# A nanobody against the potassium binding protein Kbp

The target is the potassium binding protein Kbp from Chloroflexota, possibly a single domain of it: MLVQRITGDPDTVRATLDDLVEANLRFLADSEPPAPEPQLYTVQSGDSLSRIALQVYGQASLWTIIFEANRDVLSDPSLIRPGQVLVIPPKPA

The starting binder is a nanobody, numbered sequentially along its chain: DVQLQASGGGSVQAGGSLRLSCVASQNIRRFYYMGWYRQVPGSQRERVALIVSSETQYAGSVEGRFTISRDNAKNSIYLQMNNLKPEDSAVYYCRAADYKGYWGQGTQVTVSS

Co-folded model of the target and the binder:
């Protein structure tokens, strides 16, 4: 079973997550977009790559994944600007 | 082992149109994104258009004039360039990326006034 594999719908999250996990899945589905596909993100005021990584992956330390995917427009991971559009790769397995 | 072949460049007068093509040697569904970039000698490459899943993004200078599209069956992306201006003159490159980035050879676009 597992987690992201419940039915041919990759955006649906679920399954033998009994116990208290079921309630967490509802909150996650409400507050966070599905993460398994690449997406576009527009940088907001006050963002950093680590803050964005925390928001989109749940782990600030994964900021390097975002940096490496955007080396076409980023030479310095600290130099992002509001309005800049970044590619968010799928969260690594 | 990923090869990208860009084509369709050429010379046109201002106001004209061109359509660029980029054919990949691999199934393009594997990539997180593909896109078009351009470079004038002595400058950095500029991101012109991206296609990510079903979303597109354009540089402000080309929005409304250029359209990126993808044909998975032909392992290709395209850039339809309308109402071309002399400042659009550049070498255009296609890029595909998964956890690495891959670049095609450029195709020259020259727009004369």
């Amino acid at each position: 079973m597992l987690v992201q594999r419940i039915t041919g719908d990759p955006d649906t999250v679920r399954a033998t997550l009994d116990d208290l996990v079921e309630a967490n899945l509802r909150f996650l589905a409400d507050s966070e977009p599905p993460a398994p596909e690449p997406q576009l993100y527009t940088v907001q005021s006050g963002d950093s790559l680590s803050r964005i990584a925390l928001q989109v992956y749940g782990q600030a330390s994964l900021w390097t994944i975002i940096f490496e995917a955007n080396r076409d427009v980023l030479s310095d991971p600290s130099l992002i600007r509001p309005g800049q559009v970044l590619v968010i790769p799928p969260k690594p397995a | 082992d990923v090869q990208l072949q860009a084509s369709g460049g050429g010379s046109v007068q201002a106001g004209g149109s061109l359509r660029l093509s980029c054919v990949a040697s691999q199934n393009i569904r594997r990539f997180y994104y593909m896109g078009w970039y351009r470079q004038v000698p002595g400058s950095q490459r500029e991101r012109v258009a991206l296609i990510v899943s079903s979303e597109t993004q354009y540089a402000g200078s080309v929005e409304g004039r250029f359209t990126i599209s993808r044909d998975n069956a032909k392992n290709s992306i395209y850039l339809q360039m309308n109402n071309l201006k002399p400042e659009d003159s550049a070498v255009y490159y296609c890029r595909a990326a998964d956890y690495k980035g891959y670049w095609g050879q450029g195709t020259q676009v020259t727009v004369s006034s």

All structures and binding effects here are model predictions, and experiments might show something different.

## The CDR1 and CDR2 loops

Mutant Y32S+Y33D is predicted to bind more loosely than the reference, the best design so far and here the starting one. In the reference's CDR1, Y32 rests against target P38, P89 and P90, while Y33 hydrogen-bonds to the backbone of target A69 and covers V87. With both rings replaced by small polar groups, the binder cannot be placed reliably. Lost nonpolar surface is a plausible cause, though the two edits cannot be separated.

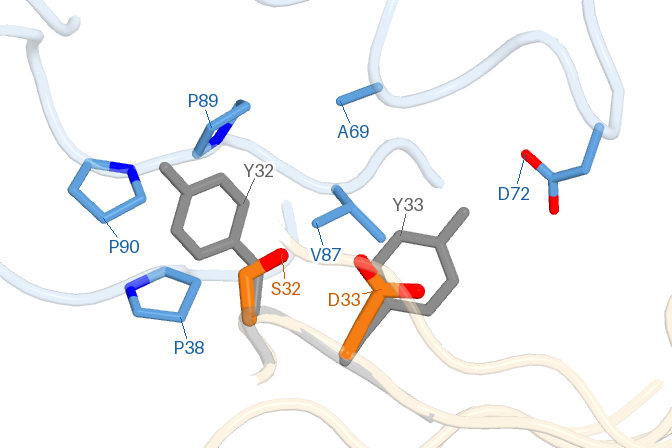
Y32S+Y33D is laid onto the earlier pose near target P38, A69, V87, P89 and P90, with old side chains gray, new ones orange and target residues blue. The close-ups each come from a single predicted structure, whose polar contacts are dashed; the text follows the consensus of the predictions, so the two can differ.

The predicted verdict on E55Q is improved binding, and this mutant becomes the reference. In CDR2, glutamine lies against target L40 just as glutamate did, while binder S53 moves its hydrogen bond from the backbone of target P38 to E37. A neutral amide may be easier to accommodate than a carboxylate beside a leucine and near an acidic residue.

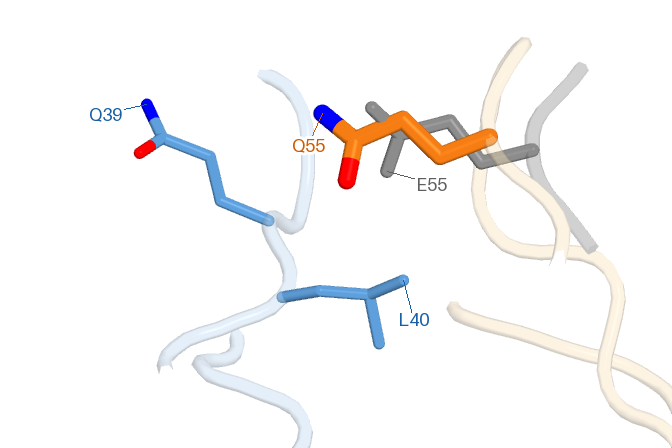
E55Q is shown with target Q39 and L40.

The computed effect of V52L+A97Y on binding is an improvement, so both edits are carried forward. Binder L52 keeps the valine's contacts with target P38, Q39 and L40 but leaves V87. In CDR3, where alanine had no stable partner, Y97 lies against target E68 and A69 at the end of a helix and hydrogen-bonds to both backbones. Binder Q57 also reaches target L40, and binder Y99 bonds to the backbone of target P90. The tyrosine's new contacts are suggestive, but neither edit is tested alone here.

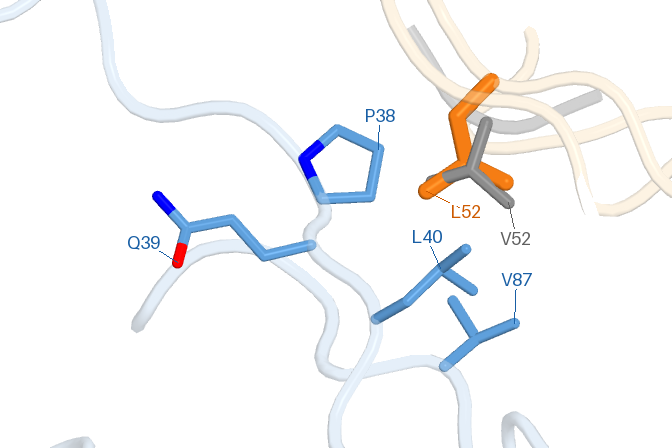
V52L is shown with target P38, Q39, L40 and V87.

With L52T included, the binder is expected to track the reference closely, and leucine stays. Threonine gives up target Q39 and L40, keeps P38 and hydrogen-bonds to E37. The binder shifts, bringing its R29 and Y32 against the target loop at P34 and A35. Meanwhile its Q57 leaves target L40, and its Q55 loses a hydrogen bond that the reference makes to the L40 backbone. The gains and losses appear to cancel.

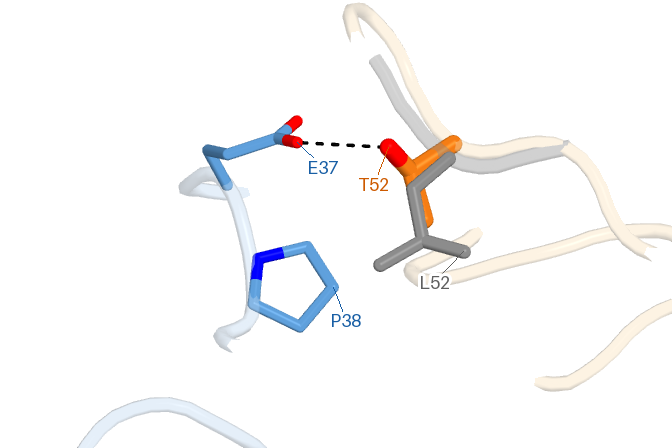
L52T is shown with target E37 and P38, the old binder laid onto the new pose.

The predicted consequence of L52I is greatly weakened binding. Isoleucine still meets target P38 and L40 but exchanges Q39 for V87, and the hydrogen bonds from binder Q55 and Y99 to the target backbone disappear. Since the two side chains are isomers, shape probably matters more than hydrophobicity here. Branching near the backbone cannot be the whole explanation, because threonine shares it.

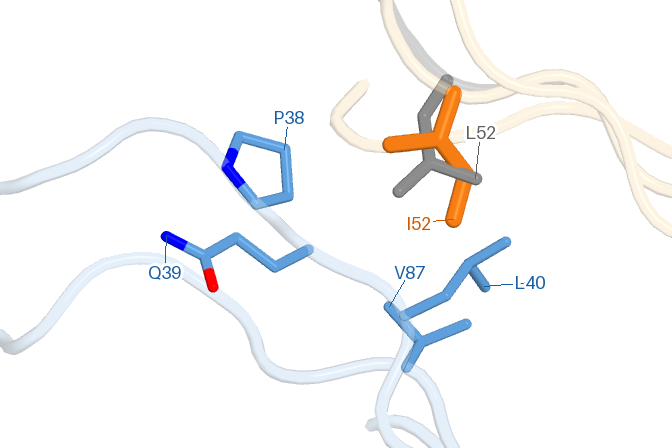
L52I is shown with target P38, Q39, L40 and V87.

## Contacts from CDR3 and the neighbouring loops

Mutant L50G+Y99I is predicted to bind far more loosely than the reference. Binder L50 only grazes target V87, whereas Y99 in CDR3 lies against target I65 and P89 and bonds to the P90 backbone. The mutant has no dependable docked position. Isoleucine lacks the tyrosine's ring and hydroxyl, and glycine may loosen the start of CDR2, so either edit could be responsible.

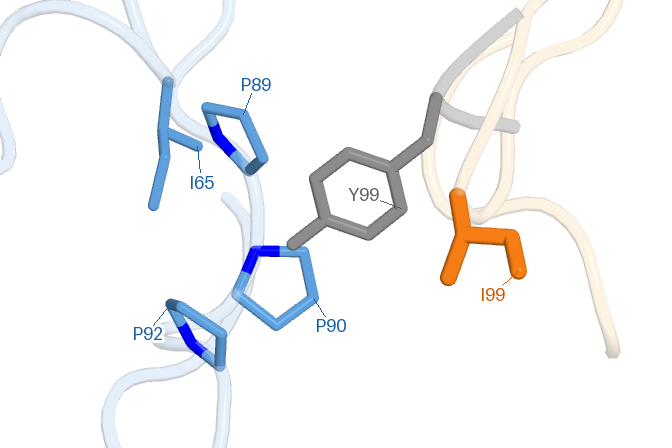
Y99I is shown with target I65, P89, P90 and P92.

For L52V+R95I, the modelled verdict is much worse binding. The reference sets L52 against target P38, Q39 and L40, and R95 against target D72, but the mutant yields no trustworthy complex. Earlier designs dock with valine at 52, which casts suspicion on placing a nonpolar isoleucine beside the aspartate. The pairing leaves that unproven.

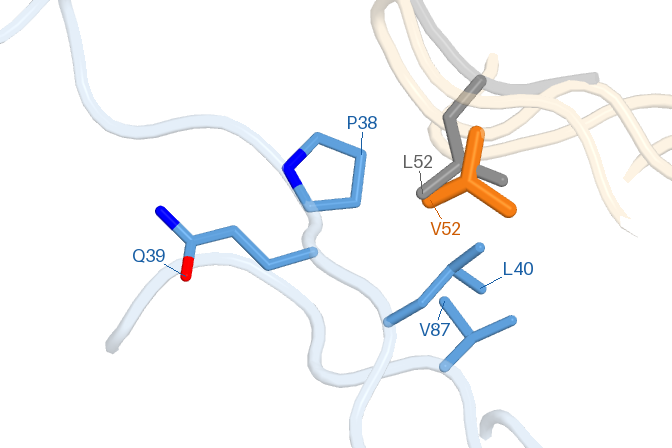
L52V is laid onto the earlier pose with target P38, Q39, L40 and V87.

The predicted effect of Y33N on binding is a large reduction. This CDR1 tyrosine spans two parts of the target, bonding to the A69 backbone and covering V87 on a strand. Asparagine loses the bond and scarcely reaches V87. It is polar, but apparently too short for either task.

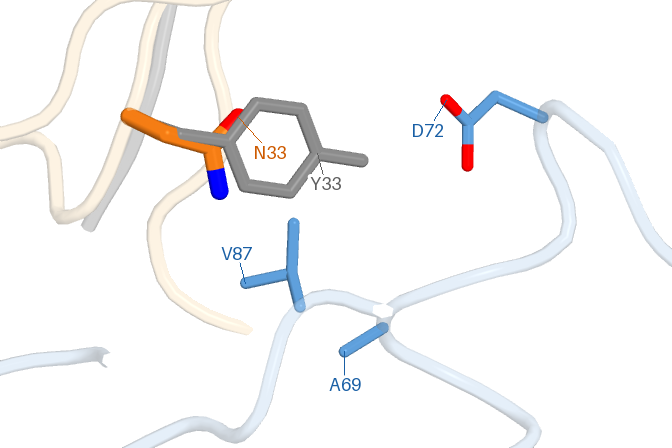
Y33N is shown with target A69, D72 and V87.

As long as it carries Y33V, the binder is expected to underperform the reference. Valine keeps the contact with target V87 but cannot hydrogen-bond to A69, and neighbouring binder Y32 loses target P89. The penalty is smaller than with asparagine, suggesting that nonpolar cover of V87 supplies part of the tyrosine's value.

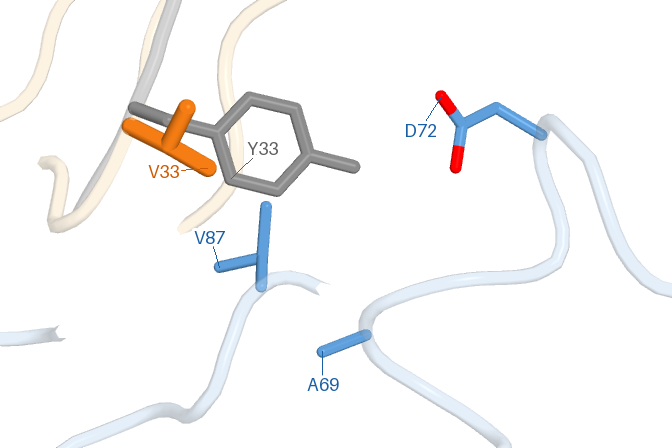
Y33V is shown with target A69, D72 and V87.

The computed consequence of Y97F is weakened binding. The ring still lies against target E68 and A69, but both backbone hydrogen bonds vanish, and a new contact between binder W103 and target D72 does not compensate. Only the hydroxyl is removed, so this is good evidence that its bonds matter. Backbone carbonyls at the end of a helix often lack partners and welcome such a donor.

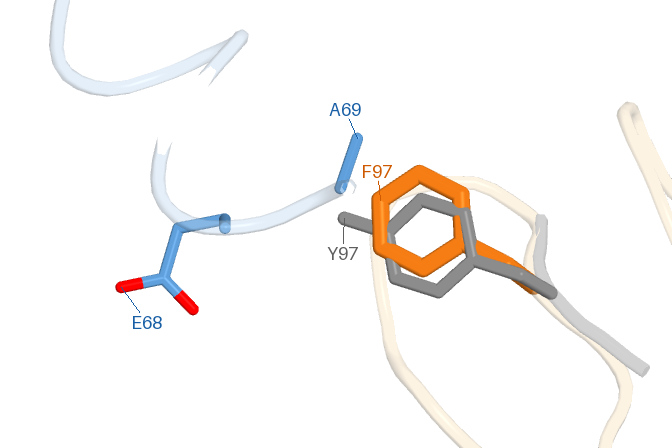
Y97F is shown with target E68 and A69.

Mutant S53R+Q55R is predicted to be a looser binder than the reference. In CDR2, R53 replaces serine's hydrogen bond to target E37 with a salt bridge, touches P34 and bonds to the A35 backbone. Binder R55 stays against target L40 but loses glutamine's bond to its backbone. As the binder shifts, its S54 bonds to target E37, its W103 meets target D72 and its L52 leaves target Q39. The added contacts may not repay a weaker hold on the Q39–L40 strand.

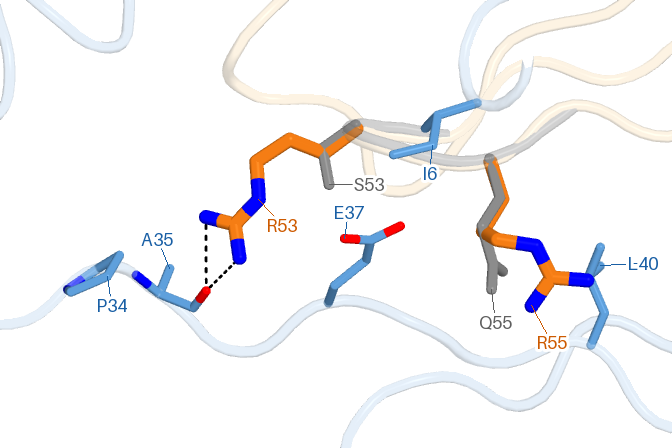
S53R+Q55R is shown with target P34, A35, E37 and L40, the old binder laid onto the new pose.

The predicted verdict on Y97L is sharply worsened binding. Leucine touches only target A69, giving up E68 and both of the tyrosine's hydrogen bonds. Binder Q55 and Y99 lose their bonds to the target backbone too. This is a steeper fall than with phenylalanine, implying that the ring contributes alongside the hydroxyl.

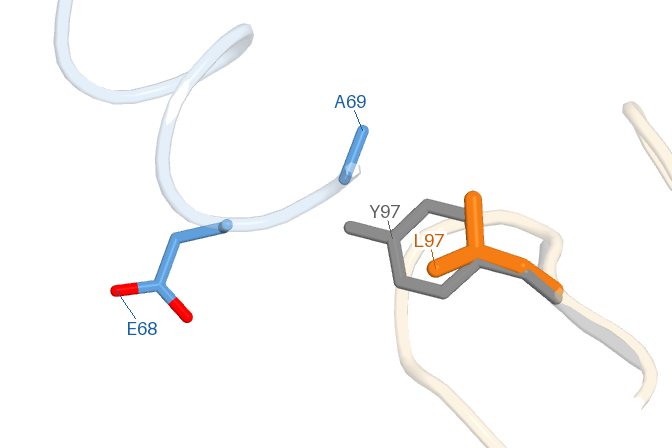
Y97L is shown with target E68 and A69.

## The proline patch, the helix end and the strands

Judged against the reference, the modelled effect of Y32V on binding is an improvement, and the edit is kept. Valine in CDR1 meets the same target prolines as tyrosine, P38, P89 and P90, while binder Y99 loses its bond to the P90 backbone. These contacts do not explain the gain. A compact nonpolar group may simply fit more easily among the proline rings.

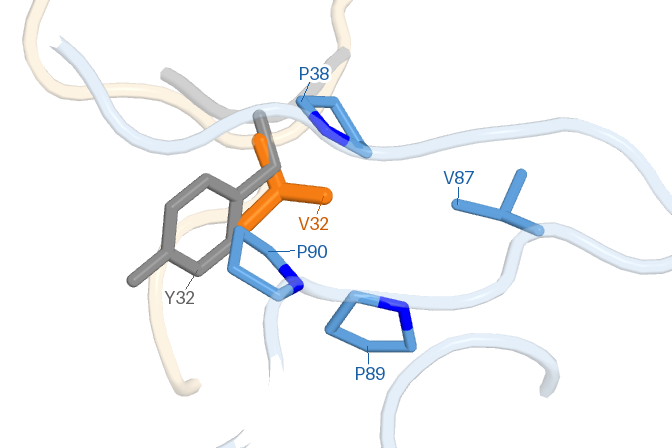
Y32V is shown with target P38, V87, P89 and P90.

With R95H in place, the binder is expected to stay about level with the reference, which retains arginine. The arginine lies against target D72, whereas histidine hardly reaches it. Close contact from this CDR3 position therefore seems dispensable, perhaps because framework residues Y37 and R47 of the binder already engage the aspartate.

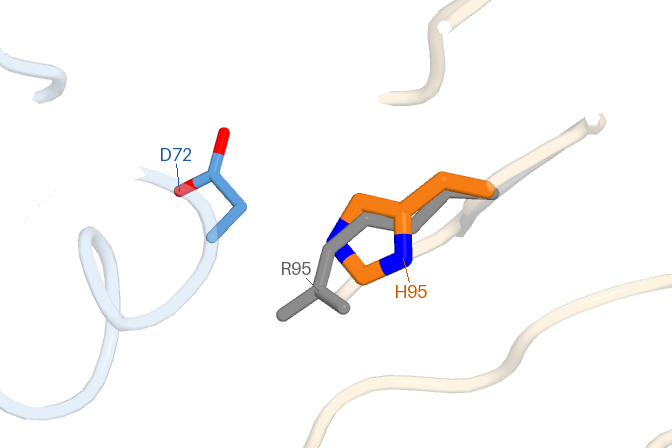
R95H is shown with target D72.

The predicted consequence of Q55E+Y97N is weakened binding. Binder E55 stays against target L40 and bonds to its backbone, and binder Y99 regains target I65, P89 and P90. Binder N97, however, only brushes target E68 and A69 and makes neither of the tyrosine's hydrogen bonds. Both edits may contribute, since each removes a residue favoured in an earlier single comparison.

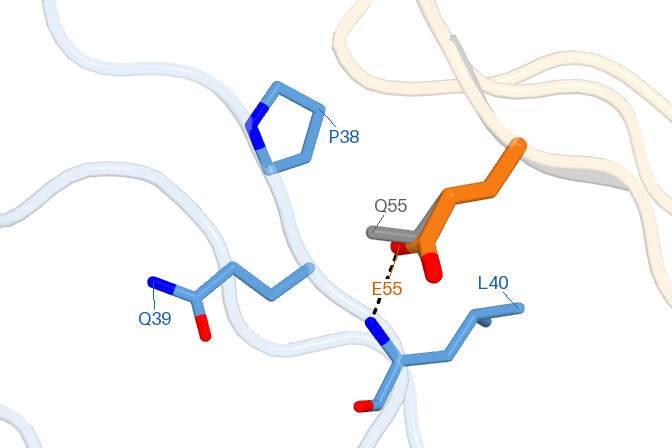
Q55E is shown with target P38, Q39 and L40.

Mutant S53K+Q57W is predicted to bind more tightly than the reference and takes its place. In this reference S53 only skims target P38, whereas K53 lies against target E37, though without a salt bridge. Binder W57 keeps glutamine's contact with target V85 and leaves L40. A positive charge near the glutamate and a broad ring over the valine are both reasonable sources of the gain, but their shares are unknown.

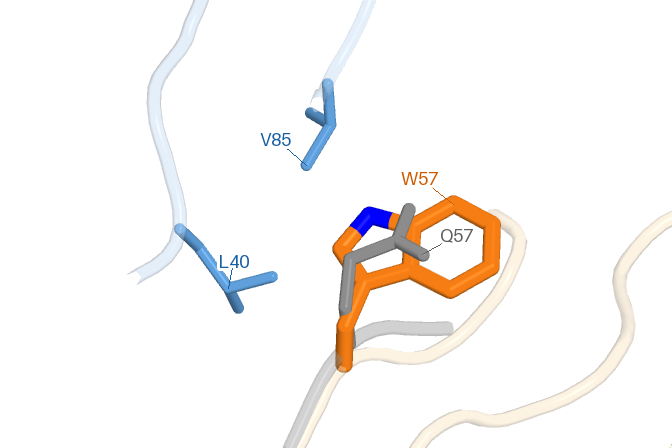
Q57W is shown with target L40 and V85.

On L50F+Y97F, the computed verdict is far worse binding. Binder F50 meets target V87 more fully than leucine did, while F97 again keeps its contacts with target E68 and A69 but forfeits the hydrogen bonds. Binder Y33 also loses a bond to target D72, and binder Q55 leaves target L40. The drop exceeds that of Y97F alone, hinting that F50 crowds its neighbours, although the reference has changed since then.

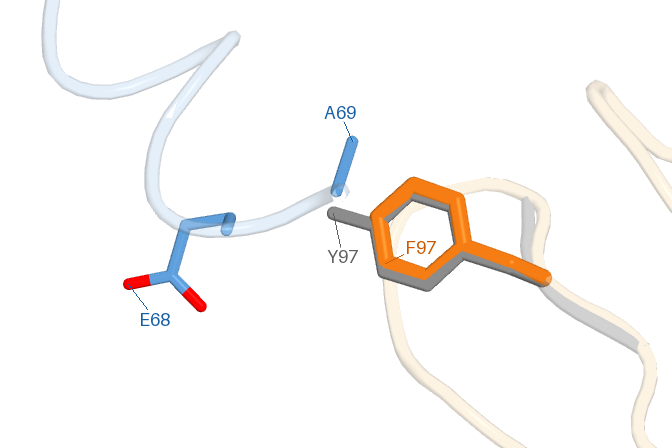
Y97F is shown with target E68 and A69, the old binder laid onto the new pose.

The predicted effect of V32W on binding is a reduction. In this reference valine touches target P38 and P89. Tryptophan adds P90, but binder K53 loses target E37. Valine thus outperforms both large aromatic residues tried here, which suggests that extra bulk on the prolines disturbs the fit nearby.

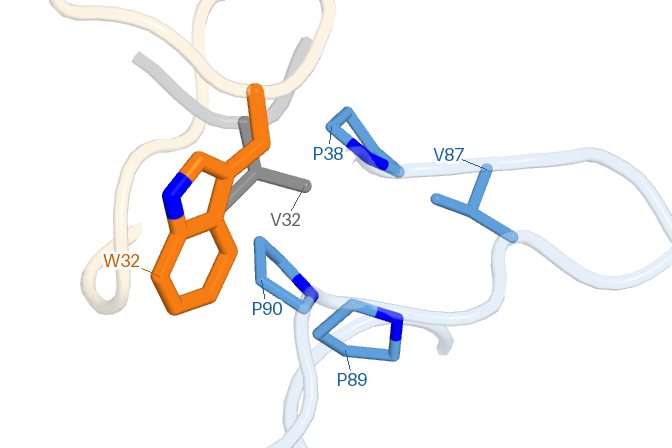
V32W is shown with target P38, V87, P89 and P90.

## The whole interface

The best design carries Y32V+V52L+S53K+E55Q+Q57W+A97Y, has a confidently modelled interface and is predicted to bind far better than the start: DVQLQASGGGSVQAGGSLRLSCVASQNIRRFVYMGWYRQVPGSQRERVALILKSQTWYAGSVEGRFTISRDNAKNSIYLQMNNLKPEDSAVYYCRAYDYKGYWGQGTQVTVSS

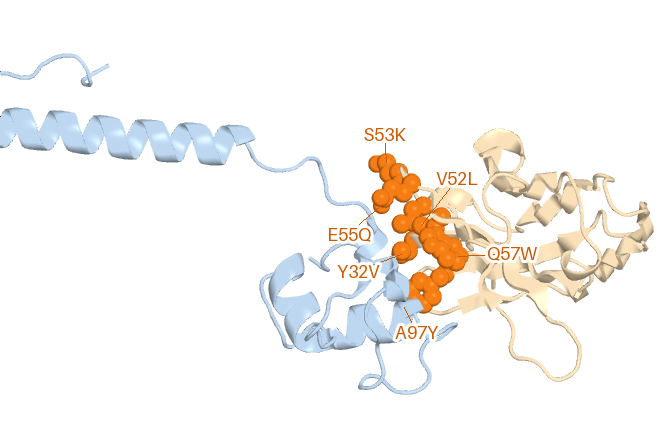
The final complex is shown with the target pale blue, the binder pale orange and the side chains that differ from the start as orange spheres.

The predictions favour tyrosines at binder positions 33 and 97, each combining ring contact with hydrogen bonds at the target's helix end. Y97 engages target E68 and A69, and Y33 engages target A69, D72 and V87. Binder Y37 and R47 also hold target D72, the latter through a salt bridge, though neither is varied here.

Along the target's loops and strands, the predictions favour a compact valine at binder position 32 against the prolines, leucine at 52 against target P38 to L40, and neutral glutamine at 55 beside target L40. Binder K53 near target E37 and W57 on target V85 are supported as a pair. Threonine at 52 and histidine at 95 are tolerated without gain.

The predictions disfavour shortening either key tyrosine, removing the hydroxyl at 97, and placing isoleucine at 52, tryptophan at 32 or arginines at both 53 and 55. Edits at binder positions 50 and 99 fare poorly, but only combinations are tested. Additional contacts appear to help against this target only when they leave the surrounding fit intact.